A helical minibinder against a Chromatiaceae WGR domain

The target was a WGR domain-containing protein from Chromatiaceae, possibly a single domain of the full chain.

Target sequence: MRRWVNAETFRYYQADLIQDLFGEWSVITAWGGLGTCRGQLRKVWVANREEGEKQLLAIDKRRRQRGYCSIPHEHDGDDMDA

Starting binder, 82 residues: SPEFERQLKNPKIQGPLATFAKDVYQMIQQLPQKKKVKTIKKMLKNVKKHKKQHKKNPAQVRNLEILEKLLKILLKEVEAAQ

Predicted structure:
């Protein structure tokens, strides 16, 4: 899960690269503001993991151009040795 | 910031507001100490502006007021650590 915030407009953006039960890859994005109970959601099928990673990089570039800051990836409860 | 983290346990702080507040905290923690104060103060100025721009949306104003209180707590803790 990747997350971005705009601290001037108080909006958020998030994206996840997932693989379904059939081995197919998708990029799922969600976005919104602090005044809504729900955000918007979009799913895009991608040919493979590498194309999904390219889409995440493109999303990061566009978010930064629109004044968003990337949020550092937190340990998602995975117990990985450093 | 123990007081900031303790306040995030408040059941009135939920959903996009809670996620946004955590994301902002992580962003600020990655900054050099000198930039933390400046960034928090800029965000507080932006919160006041955004509240005026969205005064007809009570849910958004309420969430911004809570975020403003959280940022003031964080500012006091960061200033005390200098």

The site combined a strand surface carrying target R3, V5, F10, R11 and Y12 with loops at A7–T9, L34–C37 and C69–P72. From binder helix 2, F20 lay against target V5, F10, R11 and L34, D23 formed a salt bridge with target R3, and Q26, M27 and Q30 followed the target's C69–P72 loop. Helices 3 and 4 surrounded target F10 with N46, V47, H50, L64 and L67, while binder N63 hydrogen-bonded to the backbone of target L34.

All structures and binding effects described here were computed, not measured. Each variant was built on the best design so far, the incumbent, and compared with it.

Variant 1. With F20→Y/M43→L/N46→Y, predicted binding was far weaker than in the starting design. Beyond the contacts of F20, binder M43 had touched target A7, and binder N46 had met target E8 and F10. The variant could not be placed reliably on the target, so there were no new contacts to inspect, and no single substitution could be blamed.

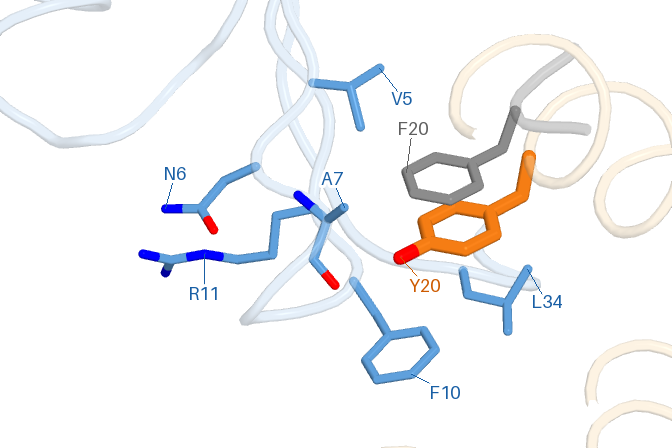
F20→Y, with the old side chain gray, the new one orange, and target V5, N6, A7, F10, R11 and L34 blue. In every panel, a dashed line is a polar contact in that particular model; only those that persist from model to model count as bonds in the text.

Variant 2. Y25→K was roughly binding-neutral in the prediction. Neither side chain at this helix 2 position kept steady contact with the target, which probably explained why a charge could replace a ring. Binder L17 picked up target L34, but the starting design remained the incumbent.

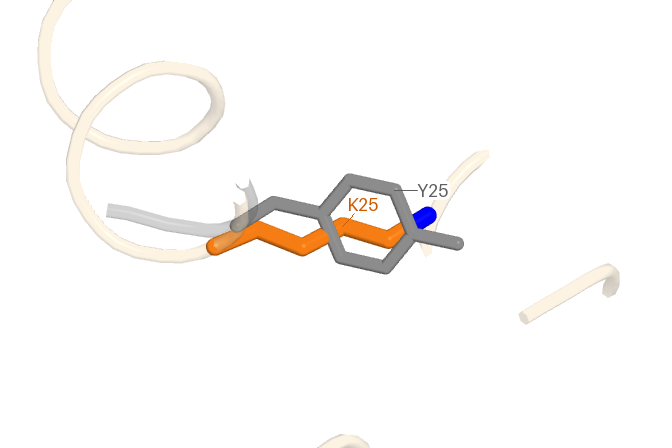
Y25→K, with no target residue near enough to draw.

Variant 3. L67→D amounted to a large downgrade in modelled binding. The helix 4 leucine had rested against target F10, and with aspartate no credible complex emerged. A carboxylate is costly to bury beside a phenyl ring, and it may also have unsettled the binder's own helical packing.

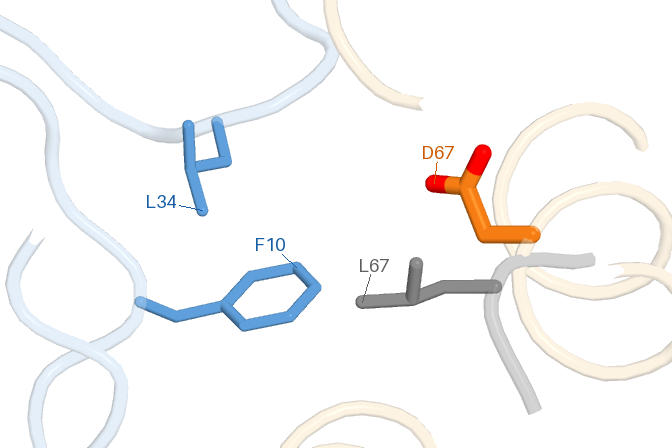
L67→D beside target F10 and L34.

Variant 4. With F20→Y alone, predicted binding was far stronger, and this became the incumbent. Tyrosine kept the contacts with target V5, F10, R11 and L34, reached Y12, and hydrogen-bonded to the N6 backbone. The hydroxyl plausibly anchored an already well-seated ring. Binder P16 also settled against target G33, C37 and R38, although binder M27 left target C69 and binder H50 lost its bond to the target T9 backbone. In hindsight, the trouble in variant 1 lay with M43→L, N46→Y or both.

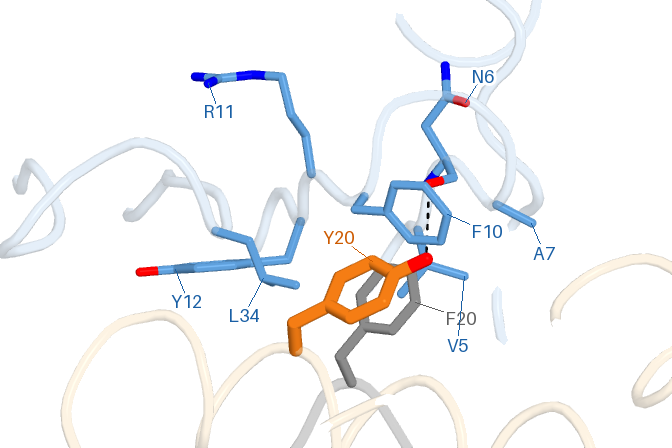
F20→Y among target V5, N6, F10, R11, Y12 and L34.

Variant 5. P16→I/Y20→W/Q30→K was a heavy loss for computed binding, leaving no dependable docking arrangement. Tryptophan is bulkier than tyrosine and lacks the hydroxyl that presumably reached target N6. However, the proline contacts and the hydrogen bond from binder Q30 to the target P72 backbone were at stake too, so the cause stayed unresolved.

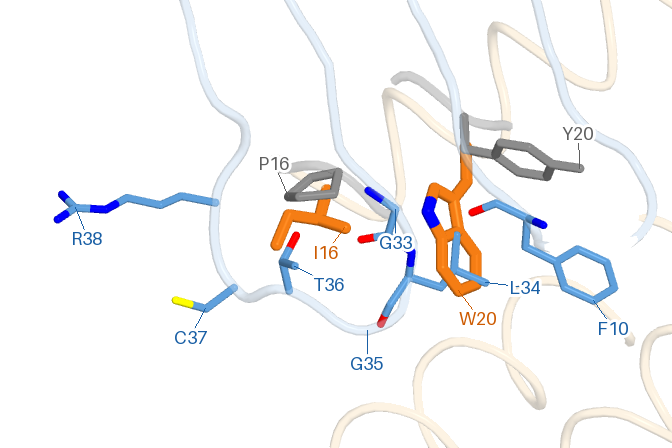
Y20→W and P16→I laid onto the earlier design's pose, near target F10 and G33–R38.

Variant 6. P16→Y came out as a severe downgrade to predicted binding. Proline had fitted against target G33, C37 and R38, whereas tyrosine met only target Y12. Binder T19 lost target Y12, and binder Y20 lost both R11 and Y12. The large ring seemed to displace its neighbours, and gains elsewhere, including a salt bridge from binder K42 to target E8, did not compensate.

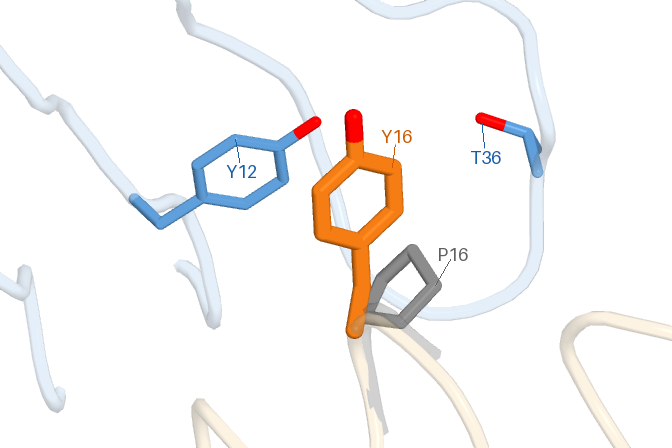
P16→Y near target Y12 and T36, with the old binder laid onto the new pose.

Variant 7. In the L17→K variant, the modelled association was much weaker than the incumbent's. Leucine had made a nonpolar contact with target L34, and the lysine variant found no convincing position. Putting a charge against that hydrophobic side chain was the likely penalty.

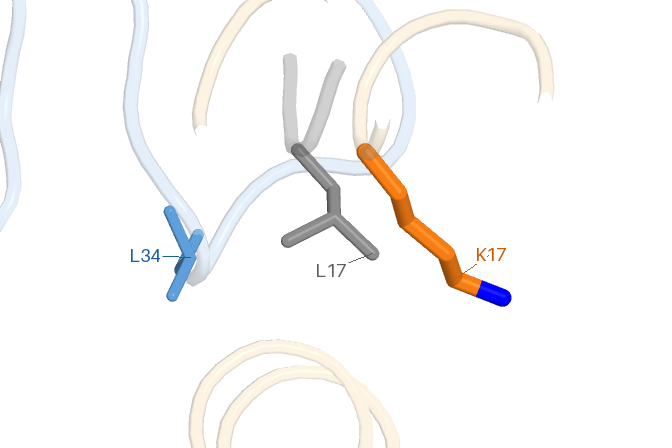
L17→K laid onto the earlier design's pose, beside target L34.

Variant 8. N63→L was a large predicted loss for binding. The helix 4 asparagine had both touched target L34 and hydrogen-bonded to its backbone, while leucine only grazed target L34 and G35. Binder P16 also lost target G33, C37 and R38. Leucine is similar in size but has no side-chain amide, which suggested that this loop needed a polar partner.

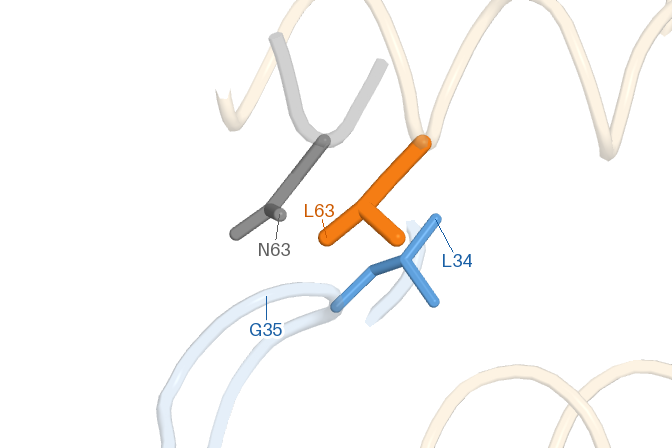
N63→L next to target L34 and G35.

Variant 9. P16→L/M43→Y/L64→R represented a major downgrade in expected binding, with no trustworthy placement. The original residues had contacted, respectively, the target's G33–R38 stretch, its A7, and its F10 and L34. Arginine in that last, hydrophobic setting was a reasonable suspect, although added bulk at either other position could have contributed.

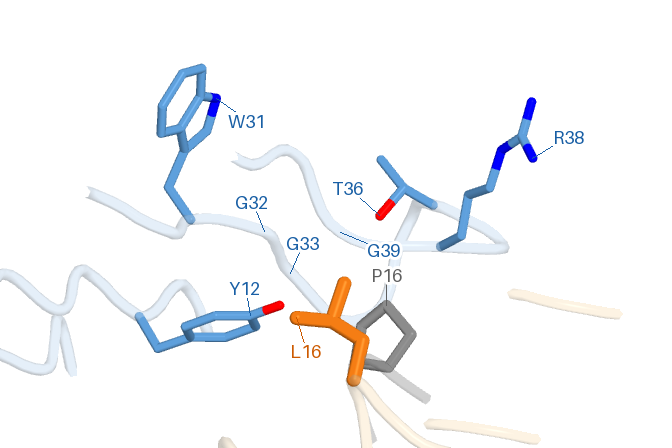
P16→L laid onto the earlier design's pose, near target Y12, W31, G33, T36 and R38.

Variant 10. With Q26→K/A59→Q/Q60→L, computed binding was stronger, and all three were carried forward alongside Y20. Binder K26 lay along target I71 and P72, where glutamine had only brushed I71 and E74. Binder Q59 reached target G35 and T36, whereas alanine had made no steady contact, and L60 offered a nonpolar surface to target L34 and G35. Binder P16 and L17 gave up some contacts. Better coverage of the two loops may have outweighed that, but no substitution was tested alone.

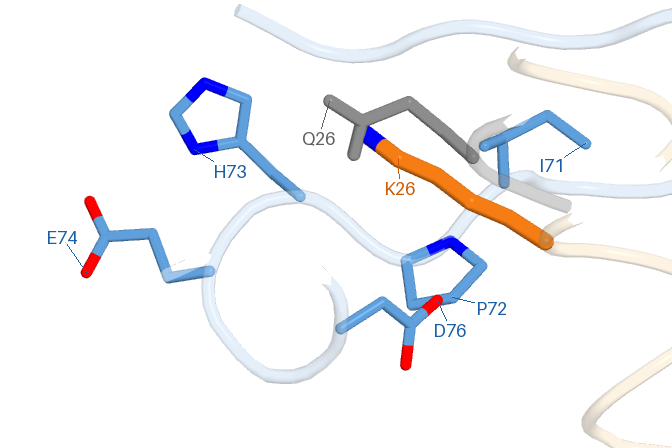
Q26→K alongside target I71, P72, H73, E74 and D76.

Variant 11. P16→K/Q30→Y/L60→I was a steep loss for modelled binding. Binder K16 kept target Y12 and traded C37 for a hydrogen bond to the T36 backbone, and binder Y30 still met target P72. But I60 lacked leucine's contact with target L34, binder Q59 left target T36, and binder N63 lost its backbone hydrogen bond. A loosened hold on that loop seemed likely, whichever substitution caused it.

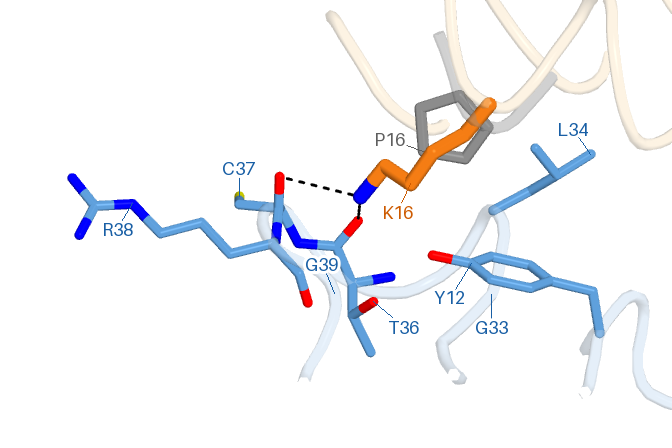
P16→K with target Y12, G33, L34, T36, C37 and R38.

Variant 12. L60→M read as a neutral substitution for predicted binding, and the incumbent stayed. Methionine, also nonpolar and unbranched at the β-carbon, covered target L34 and G35 as leucine had. New hydrogen bonds from binder H50 and N57 to the backbones of target E8 and G35, respectively, brought no clear benefit.

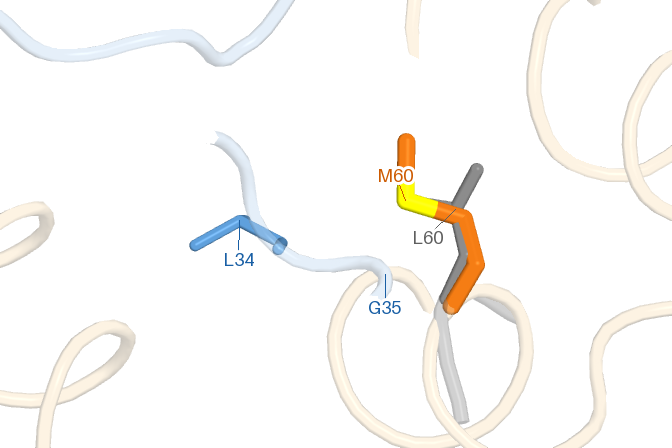
L60→M against target L34 and G35.

Variant 13. In the T19→W/K26→L/H50→L variant, binding was predicted to be far weaker. Binder T19 had skimmed target R3, whereas W19 leaned on target Y12, and L26 retained target I71 and P72. Binder L50 kept target F10 but lost T9. Removing histidine from that polar turn may have mattered, but these modest contact changes did not explain so large a drop.

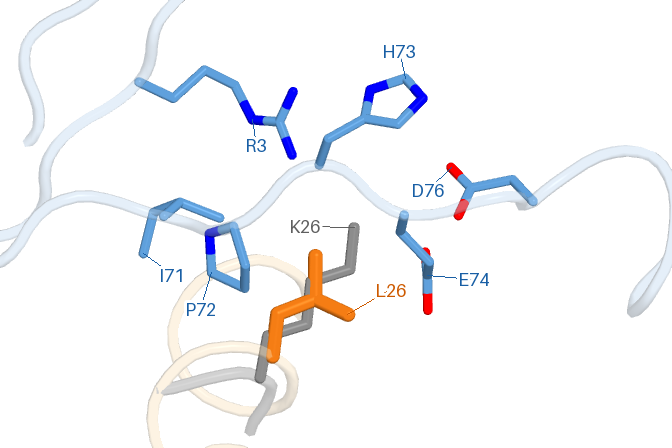
K26→L near target R3, I71, P72, H73, E74 and D76.

Variant 14. K22→R was essentially neutral for computed binding and was not retained. The exchange preserved the positive charge at a helix 2 position where neither residue engaged the target consistently.

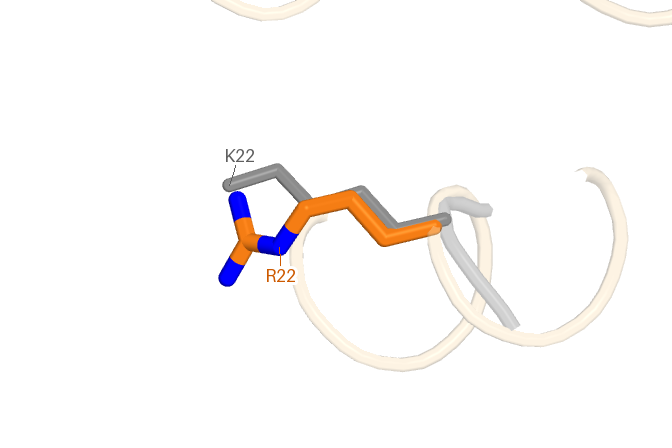
K22→R, with no target residue within drawing distance.

Variant 15. K26→W/N57→Q/L64→A was a sharp downgrade to predicted binding. Binder W26 kept target I71 and P72 and added packing and a hydrogen bond with H75. Meanwhile, binder loop residue 57 lost its light touch on target G35, and A64 no longer reached target F10. Binder Y20, Q30 and H50 also lost target L34, P72 and T9, respectively. A gap beside target F10 might have cost more than the peripheral gain supplied, though the effects could not be separated.

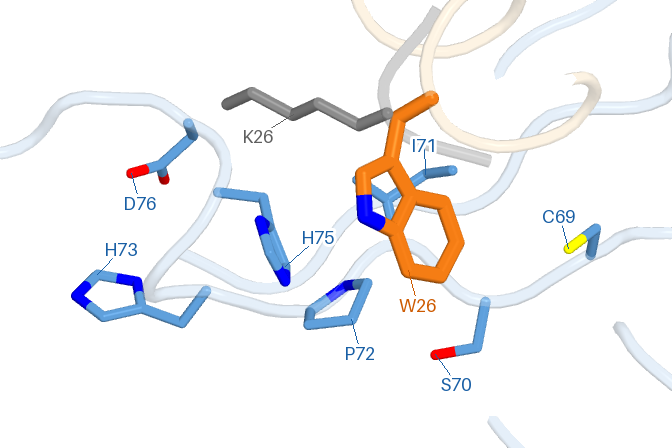
K26→W beside target C69–H73, H75 and D76.

Variant 16. With Y20→I/D23→V/Q30→L, expected binding fell far below the incumbent's, and no reliable complex was obtained. These substitutions removed the aromatic residue that bonded to target N6, the carboxylate paired with target R3, and the glutamine on target P72. Aliphatic side chains apparently could not replace that combination of shape and polarity.

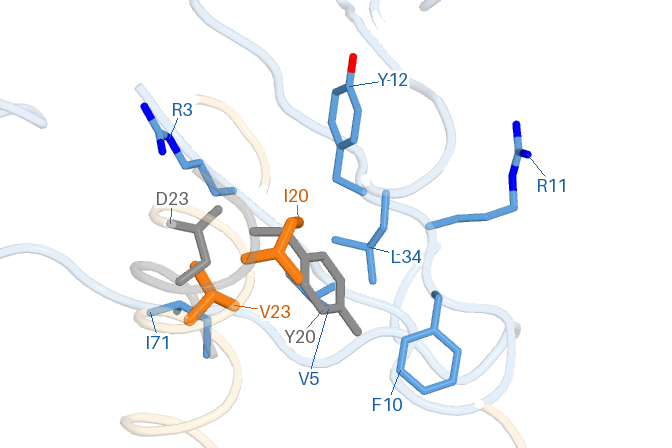
Y20→I and D23→V with target R3, V5, F10, R11, Y12, L34 and I71.

Variant 17. V24→L/H50→R/K72→R was a loss for modelled binding. Binder L24 made only glancing contact with target V5, as valine had, and with A7, while binder position 72 stayed out of the interface. Binder R50 kept target F10 but exchanged T9 for a hydrogen bond to the E8 backbone. The compact histidine ring may have suited this turn better, though it was not changed in isolation.

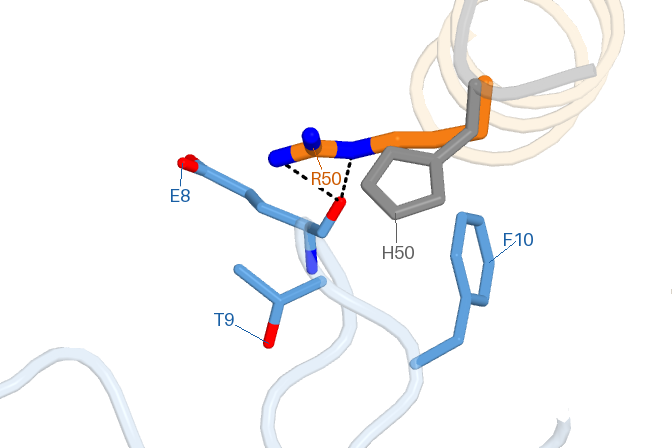
H50→R at target E8, T9 and F10.

Variant 18. Y20→F/D23→S/L60→I amounted to a large downgrade in predicted binding, without a well-defined bound position. Phenylalanine undid the favorable substitution of variant 4, and serine could not form the salt bridge with target R3. Isoleucine put a β-branched side chain where leucine had covered target L34 and G35. Each could have contributed.

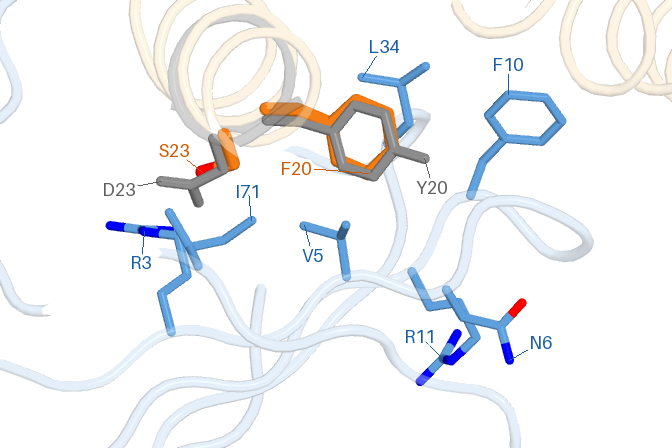
Y20→F and D23→S with target R3, V5, N6, F10, R11, L34 and I71.

The best design overall was variant 10, carrying F20→Y/Q26→K/A59→Q/Q60→L. Its interface was confidently modelled, and its predicted binding was far better than the starting design's.

Final sequence: SPEFERQLKNPKIQGPLATYAKDVYKMIQQLPQKKKVKTIKKMLKNVKKHKKQHKKNPQLVRNLEILEKLLKILLKEVEAAQ

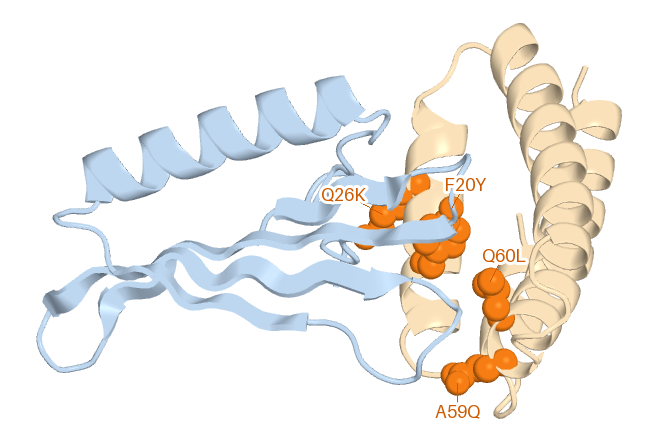
The final complex, with the target pale blue, the binder pale orange, and side chains that differ from the start as orange spheres.

The predictions favored a binder that combined nonpolar packing on target F10 and L34 with hydrogen bonds to the nearby backbone. The clearest preferences were tyrosine at binder position 20, bonding to target N6, and asparagine at 63, bonding to target L34. Single substitutions also supported leucine over a charged residue at 17 and 67, and compact proline over tyrosine at 16. Every variant that replaced that proline fared far worse.

With less certainty, because they changed only in combinations, the predictions favored keeping binder D23 opposite target R3, M43 on target A7, and N46, H50 and L64 around target F10. Binder K26, Q59 and L60 helped as a set along the flanking loops, with methionine about as good at 60, while the substitutions at 22 and 25 made little difference. The changes to avoid, by these predictions, were charges in the hydrophobic contacts, added bulk at 16, and loss of the polar groups that reached the target backbone from 20 and 63.